# Side-chain changes in a minibinder against a bacterial cupin

Target, a bacterial cupin: MAEERRFKITDFADIPAVPCPCGMSRRAFAESSGGRISFHVVEISTDARMHYHKNHIEIYYILEGSGFLEVDGEKTAVKPGMSILIKEYCRHRSVGKLKIVNVSLPAFDPEDEWFD

Starting binder: GIADVELNADVVQSILVFAMRAVEEAGPGASPEEIERRLIELLRDEPPPQFGPDEDMDPAIRAVVRRAARRYPRAFAQYTPDRPDFLDYLLSQ

Computed backbone of the complex, before any changes:
Amino acid sequence: MAEERRFKITDFADIPAVPCPCGMSRRAFAESSGGRISFHVVEISTDARMHYHKNHIEIYYILEGSGFLEVDGEKTAVKPGMSILIKEYCRHRSVGKLKIVNVSLPAFDPEDEWFD
Amino acid sequence: GIADVELNADVVQSILVFAMRAVEEAGPGASPEEIERRLIELLRDEPPPQFGPDEDMDPAIRAVVRRAARRYPRAFAQYTPDRPDFLDYLLSQ
């Protein structure tokens, strides 16, 4: 059998955008990582509903725009270059028009999205 | 076809987001049937990439919506919390 490649290269411009709660998301790597991660580029166009996850962490990296992130009751201004670690159970939402990288560890599970 | 697509994150989240939007757009007097029609319309107009072409999209989309509700009822309920009758309607089909 041919050896499976130990890397994957993806241009997100080639990934179709799909609706998500706060805008549009392009997703990669969930299947190819064996569920270990999923990598999202998200264009946030509406204020997100406050939510949390029980079984994964998230990393946001702000690519474009400015706005706020509400995280466990703290409202923090965000701008390009900022990175945010969001742990399990941490309530969070974004405010304003932003483009972000959002990495989920393990991969995003639609069943693991909780609202108060 | 569309009716048999795998319920991955793209498909499931499209359905959940559009279910929330369908409830909002239909308004408080809408029947569950009216909400379902709006949901199907939203998914037809902006399908996830896993929805390939299909000659008869609306019945296929209805089938995948109902399959998603049966598979992930808790997630569905969280996205449509003000209309538990809509989820009940989908599960009764």
């Amino acid at each position: 059998m041919a050896e499976e490649r130990r890397f994957k290269i993806t241009d997100f411009a080639d990934i179709p955008a799909v609706p998500c709660p706060c805008g549009m998301s392009r997703r990669a790597f969930a299947e190819s990582s064996g569920g270990r991660i999923s990598f999202h580029v998200v264009e946030i166009s509406t204020d997100a509903r406050m939510h949390y996850h029980k079984n994964h962490i998230e990393i946001y990296y702000i690519l474009e725009g400015s706005g706020f992130l509400e995280v466990d009751g703290e409202k923090t201004a965000v701008k390009p270059g900022m990175s945010i670690l969001i742990k399990e159970y941490c309530r969070h939402r974004s405010v304003g028009k932003l483009k972000i990288v959002n990495v989920s560890l393990p991969a995003f599970d639609p069943e693991d999205e909780w609202f108060d | 076809g569309i009716a048999d697509v795998e319920l991955n994150a793209d498909v499931v989240q499209s359905i959940l987001v559009f279910a929330m939007r369908a409830v909002e757009e239909a308004g408080p007097g809408a029947s569950p049937e009216e909400i379902e029609r709006r949901l199907i319309e939203l998914l037809r107009d902006e399908p996830p990439p896993q929805f390939g072409p299909d000659e008869d999209m609306d019945p296929a989309i209805r089938a995948v919506v109902r399959r998603a509700a049966r598979r992930y009822p808790r997630a569905f309920a969280q996205y449509t919390p003000d209309r538990p009758d809509f989820l009940d309607y989908l599960l009764s089909q």

All structures and binding effects described here were predicted by computation, and none was measured.

## Round 1: S14N/Y79N

In the model, S14N/Y79N made the binder less sticky than the starting design, which remained the template. Binder N14, in helix 1, settled against target P19, which serine had only grazed. In helix 4, however, N79 lost the tyrosine's packing against target P21 and F115 and its hydrogen bond to E113, plausibly outweighing that gain.

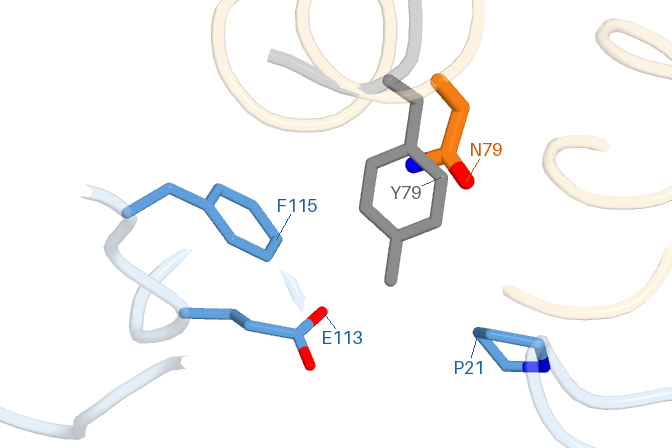
Y79N, with the old side chain in gray, the new one in orange, and target P21, E113 and F115 in blue. The close-ups each come from a single predicted structure, whose polar contacts are dashed; some don't hold up in repeat predictions, and the text doesn't count them.

## Round 2: Q13Y/Y79M

Placed in the template, Q13Y/Y79M appeared highly unfavorable to predicted binding. Binder Q13 had lain against target C20 and F108 and hydrogen-bonded to R27 and E113. No reliable pose emerged, but a bulky tyrosine may have disrupted those bonds, and methionine lacked the hydroxyl that Y79 had offered target E113.

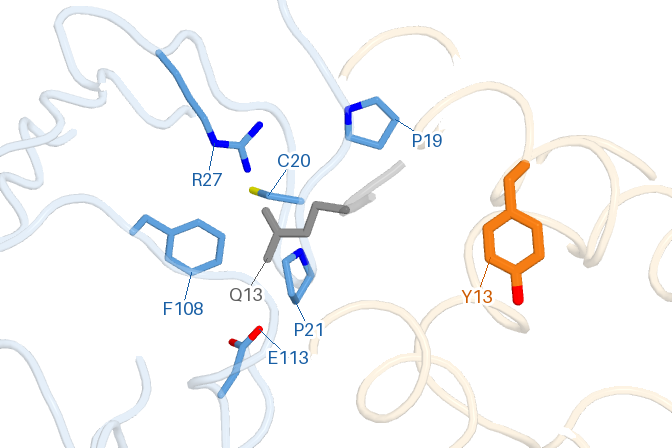
Q13Y overlaid on the earlier pose, near target C20, R27, F108 and E113.

## Round 3: E46Q/A75E

E46Q/A75E was predicted to make binding far less potent than the template's. Binder loop residue E46 had only brushed target P19, whereas A75 in helix 4 had rested on target E111. The variant could not be placed with confidence, so repulsion between the new glutamate and E111 remained an inference.

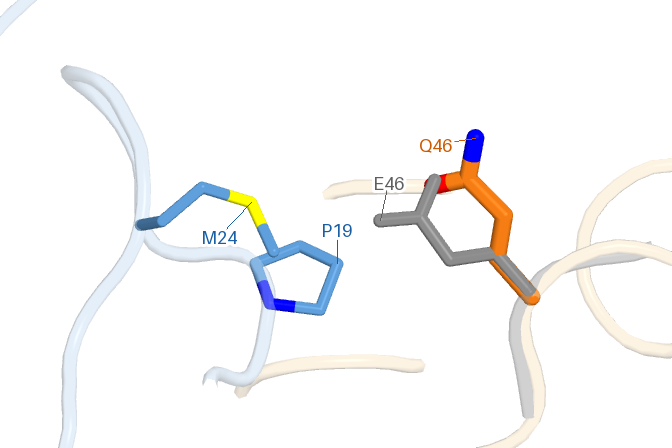
E46Q overlaid on the earlier pose, near target P19 and M24.

## Round 4: S14T/V23A

As modelled, S14T/V23A rendered the binder stickier, and the variant became the template. Binder T14 packed against target P19, its extra methyl group perhaps suiting the proline ring that serine had scarcely reached. Binder position 23, also in helix 1, made no lasting target contact before or after, but neither change was tested alone.

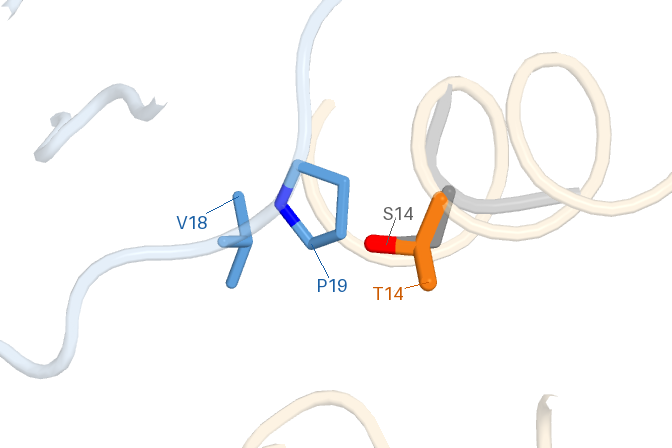
S14T beside target V18 and P19.

## Round 5: A9F/A75L

A9F/A75L seemed strongly detrimental to the new template's computed binding. Binder A9 in helix 1 had fitted against target R27 and F108, and A75 had lightly touched target P110 and E111. Either larger side chain might have crowded the interface, although no dependable pose was available to show this.

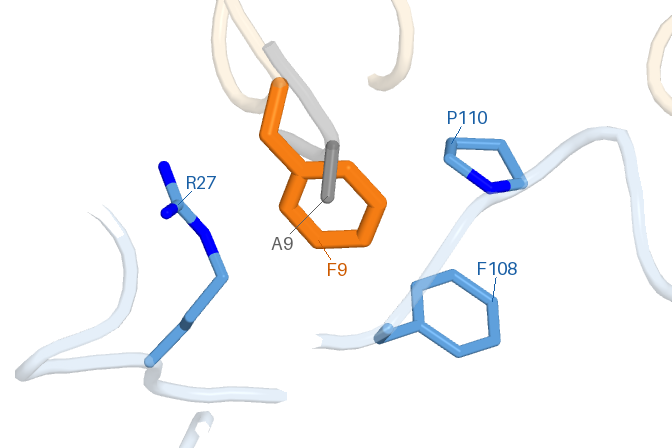
A9F beside target R27, F108 and P110.

## Round 6: Y72Q/R74Y

Relative to the template, Y72Q/R74Y was expected to leave a much less potent binder. Binder loop residue Y72 had covered target P110 and E111. Binder R74, in helix 4, had formed a salt bridge with target E111, hydrogen-bonded to the backbone of E111 and E113, and leaned on W114. The new arrangement was uncertain, but removing a positive charge from this acidic loop probably hurt.

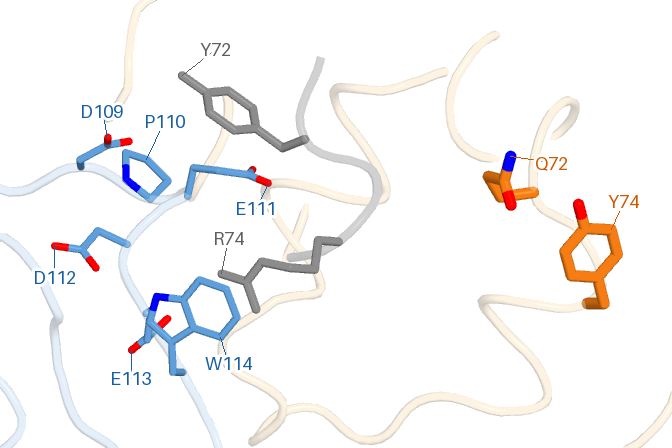
Y72Q/R74Y overlaid on the earlier pose, along target D109 to W114.

## Round 7: A9S/Y79H

In the prediction, A9S/Y79H left the binder less sticky than the template. Binder S9 only skimmed target R27 and no longer met F108. Binder H79 kept a faint contact with target P21 but lost F115 and the hydrogen bond to E113. Binder V12 also parted from target P110, and binder Q13 from target R27 and F108, suggesting a wider loosening of helix 1.

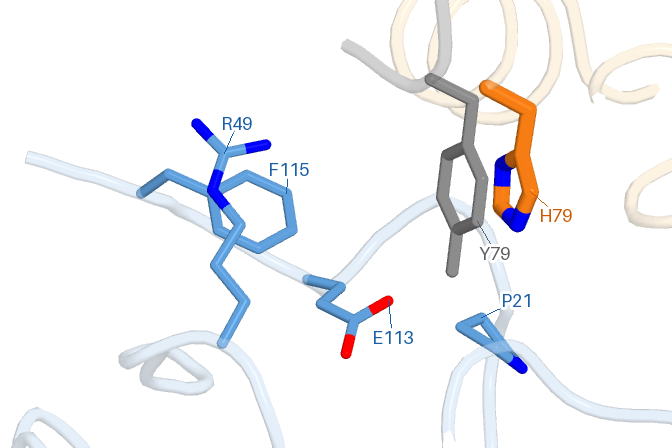
Y79H beside target P21, R49, E113 and F115.

## Round 8: Y72F/Q78F

Introduced into the template, Y72F/Q78F looked very unfavorable to modelled binding. Binder Q78 in helix 4 had hydrogen-bonded to the backbone of target E113 and F115, and through its own backbone to target R49. A phenyl side chain could form no such bonds, and F72 also lacked the tyrosine hydroxyl. Without a trustworthy pose, either loss remained a possible cause.

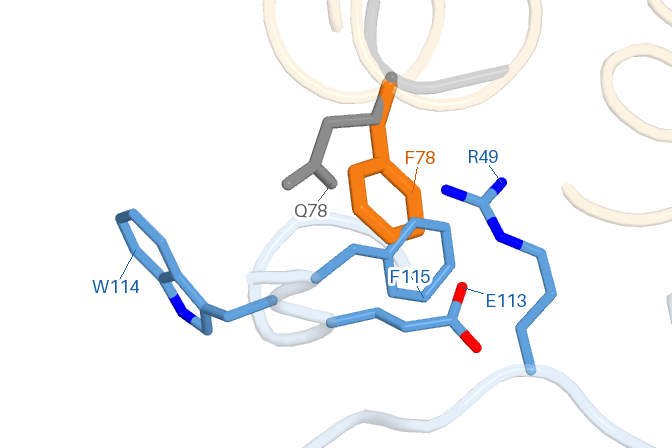
Q78F overlaid on the earlier pose, near target R49, E113, W114 and F115.

## Round 9: R74L/A75L

R74L/A75L was computed to lower binding potency sharply from the template's, and gave no well-defined complex. Leucine at binder position 74 could reproduce neither the salt bridge to target E111 nor arginine's hydrogen bonds to the target backbone. A75L, which replaced a marginal contact, again came with another change, leaving its own effect unresolved.

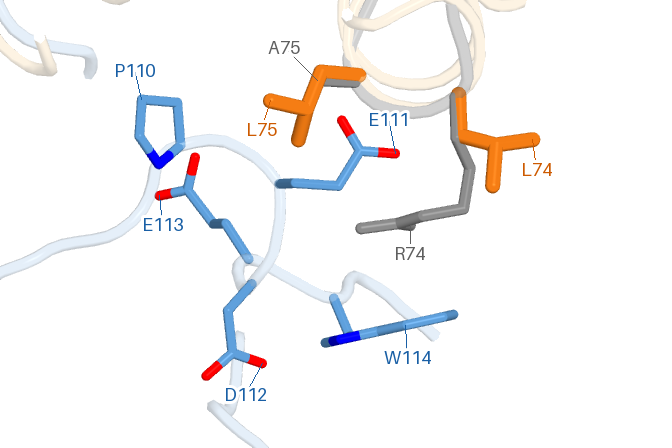
R74L/A75L overlaid on the earlier pose, along target P110 to W114.

## Round 10: D10V/Y72V

By calculation, D10V/Y72V made the binder far less sticky than the template. Binder D10 in helix 1 had lain against target V18 and formed a salt bridge with R27. The variant's placement was unreliable, but the valines removed both that charge and the ring over target P110 and E111, either of which could have mattered.

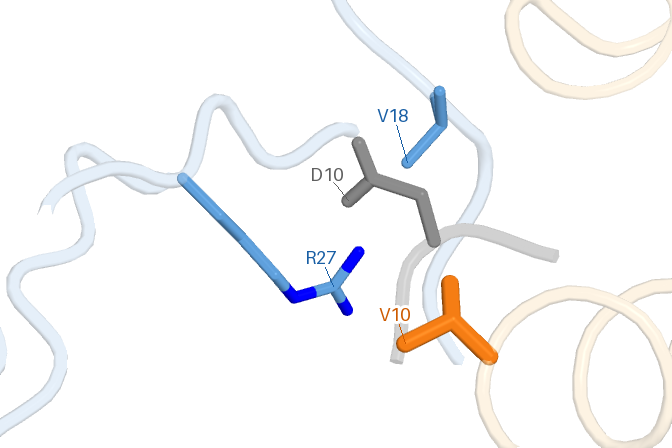
D10V overlaid on the earlier pose, near target V18 and R27.

## Round 11: A23V/E46N

A23V/E46N, which restored the original valine, appeared unfavorable to the template's predicted binding. Neither binder position held a steady target contact before or after. Binder Q78 lost its hydrogen bond to the backbone of target F115, but contacts at the changed sites did not explain the result.

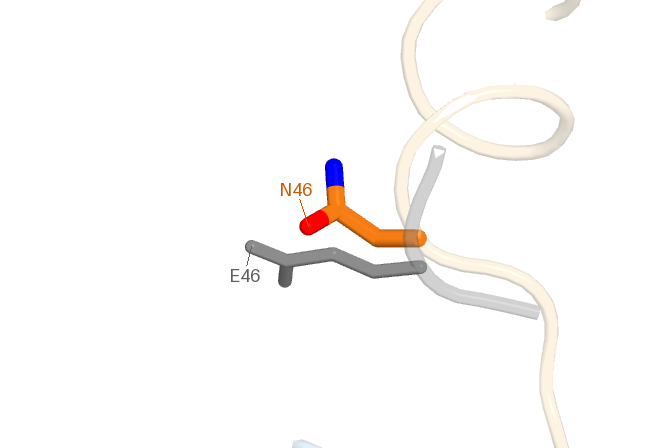
E46N, with no target residue near enough to be drawn.

## Round 12: Q78L/Y79F

Q78L/Y79F was predicted to yield a far less potent binder than the template, with no credible bound pose. Both changes kept bulk in helix 4 but removed polar groups: the amide that had reached the backbone of target E113 and F115, and the hydroxyl directed at E113. Hydrophobic bulk alone was apparently insufficient across this pair.

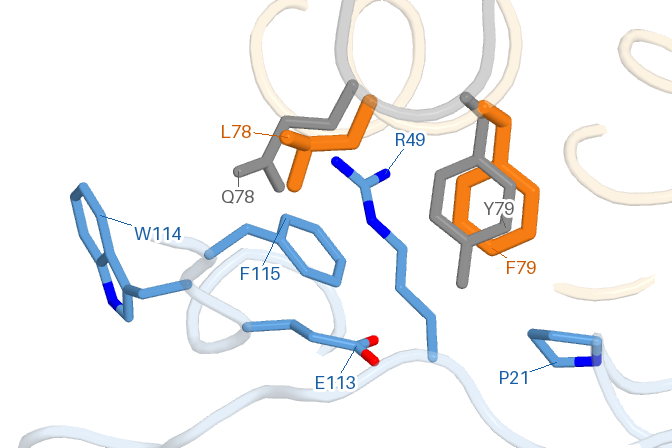
Q78L/Y79F beside target P21, R49, E113, W114 and F115.

## Round 13: Y72H/A75I

In the model, Y72H/A75I rendered the binder stickier, and both changes joined the template. Binder H72 exchanged tyrosine's packing for a hydrogen bond to target E111, while I75 lay against target E111 and E113, where alanine had made little contact. These gains seemingly outweighed the loss of binder Q78's hydrogen bond and Y79's packing with target F115. Isoleucine's branching may have fitted better than leucine's, although different partner changes confounded that comparison.

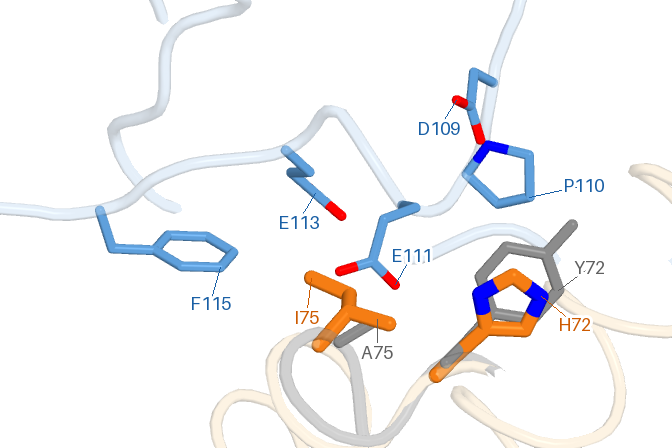
Y72H/A75I beside target P110, E111, E113 and F115.

## Round 14: V12I/F18Y

V12I/F18Y seemed essentially inconsequential for the template's computed binding and was not retained. In helix 1, binder I12 rested on target P110 as valine had, and Y18 on target P19 as phenylalanine had. Neither conservative change found a new partner.

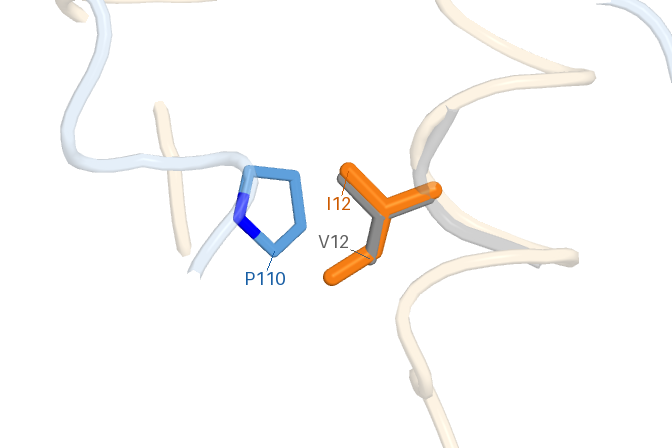
V12I beside target P110.

## Round 15: E6P/D10T

E6P/D10T was expected to leave the binder about as potent as the template, which was kept. Binder loop position 6 had no stable target contact in either form. Binder T10 stayed against target V18 and replaced the salt bridge to R27 with a hydrogen bond, perhaps an adequate substitute here. Binder Q78 also gained a hydrogen bond to target R49.

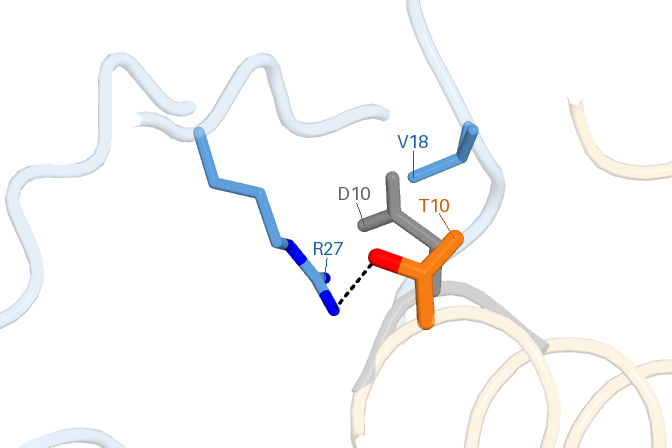
D10T beside target V18 and R27.

## Round 16: D10T/V12I

As modelled, D10T/V12I made the binder much less sticky than the template, and its pose was unresolved. Binder D10 had engaged target V18 and R27, and binder V12 had met target P110. Each change had been tolerated in another pairing, and the contacts did not explain why they fared so poorly together.

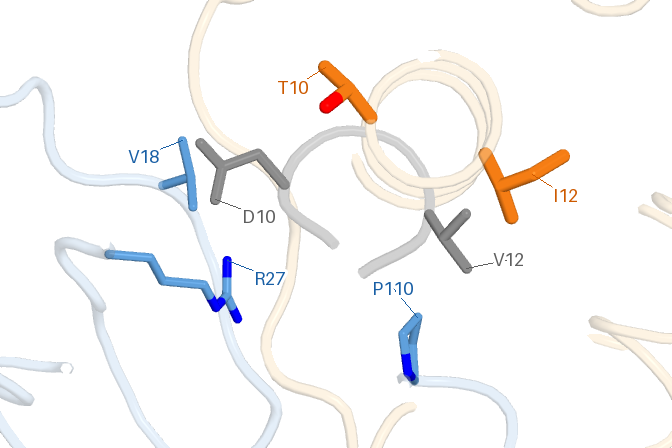
D10T/V12I overlaid on the earlier pose, near target V18, R27 and P110.

## Final design: S14T/V23A/Y72H/A75I

The best design was the template from round 13, predicted to bind far better than the starting binder and modelled with a confident interface.

Final sequence: GIADVELNADVVQTILVFAMRAAEEAGPGASPEEIERRLIELLRDEPPPQFGPDEDMDPAIRAVVRRAARRHPRIFAQYTPDRPDFLDYLLSQ

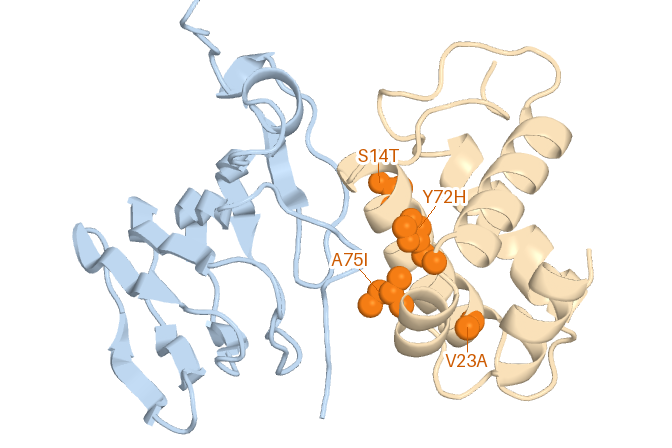
The whole final complex, with the target in pale blue, the binder in pale orange and the side chains that differ from the start as orange spheres.

## What the predictions favored

On binder helix 1, the predictions favored a small A9 against target F108, with V12 on target P110 and T14, V17 and F18 around target P19. Binder D10 and Q13 supplied a salt bridge and a hydrogen bond to target R27, and binder loop residue P49 covered target P16 and V18. Alanine was preferred at binder position 23, though only in paired changes and without a direct contact.

Along the target's acidic loop from E111 to F115, the favored binder combined hydrogen bonding with close packing. It offered a polar H72, a cationic R74, a branched hydrophobic I75, an amide at Q78, and both ring and hydroxyl at Y79.

The predictions disfavored every pair that replaced binder Q13, R74, Q78 or Y79, enlarged A9, or put glutamate or leucine at position 75. Pairs with glutamine, phenylalanine or valine at position 72 also fared poorly. These preferences were inferred from paired changes, and changes tolerated in separate designs were not always tolerated together.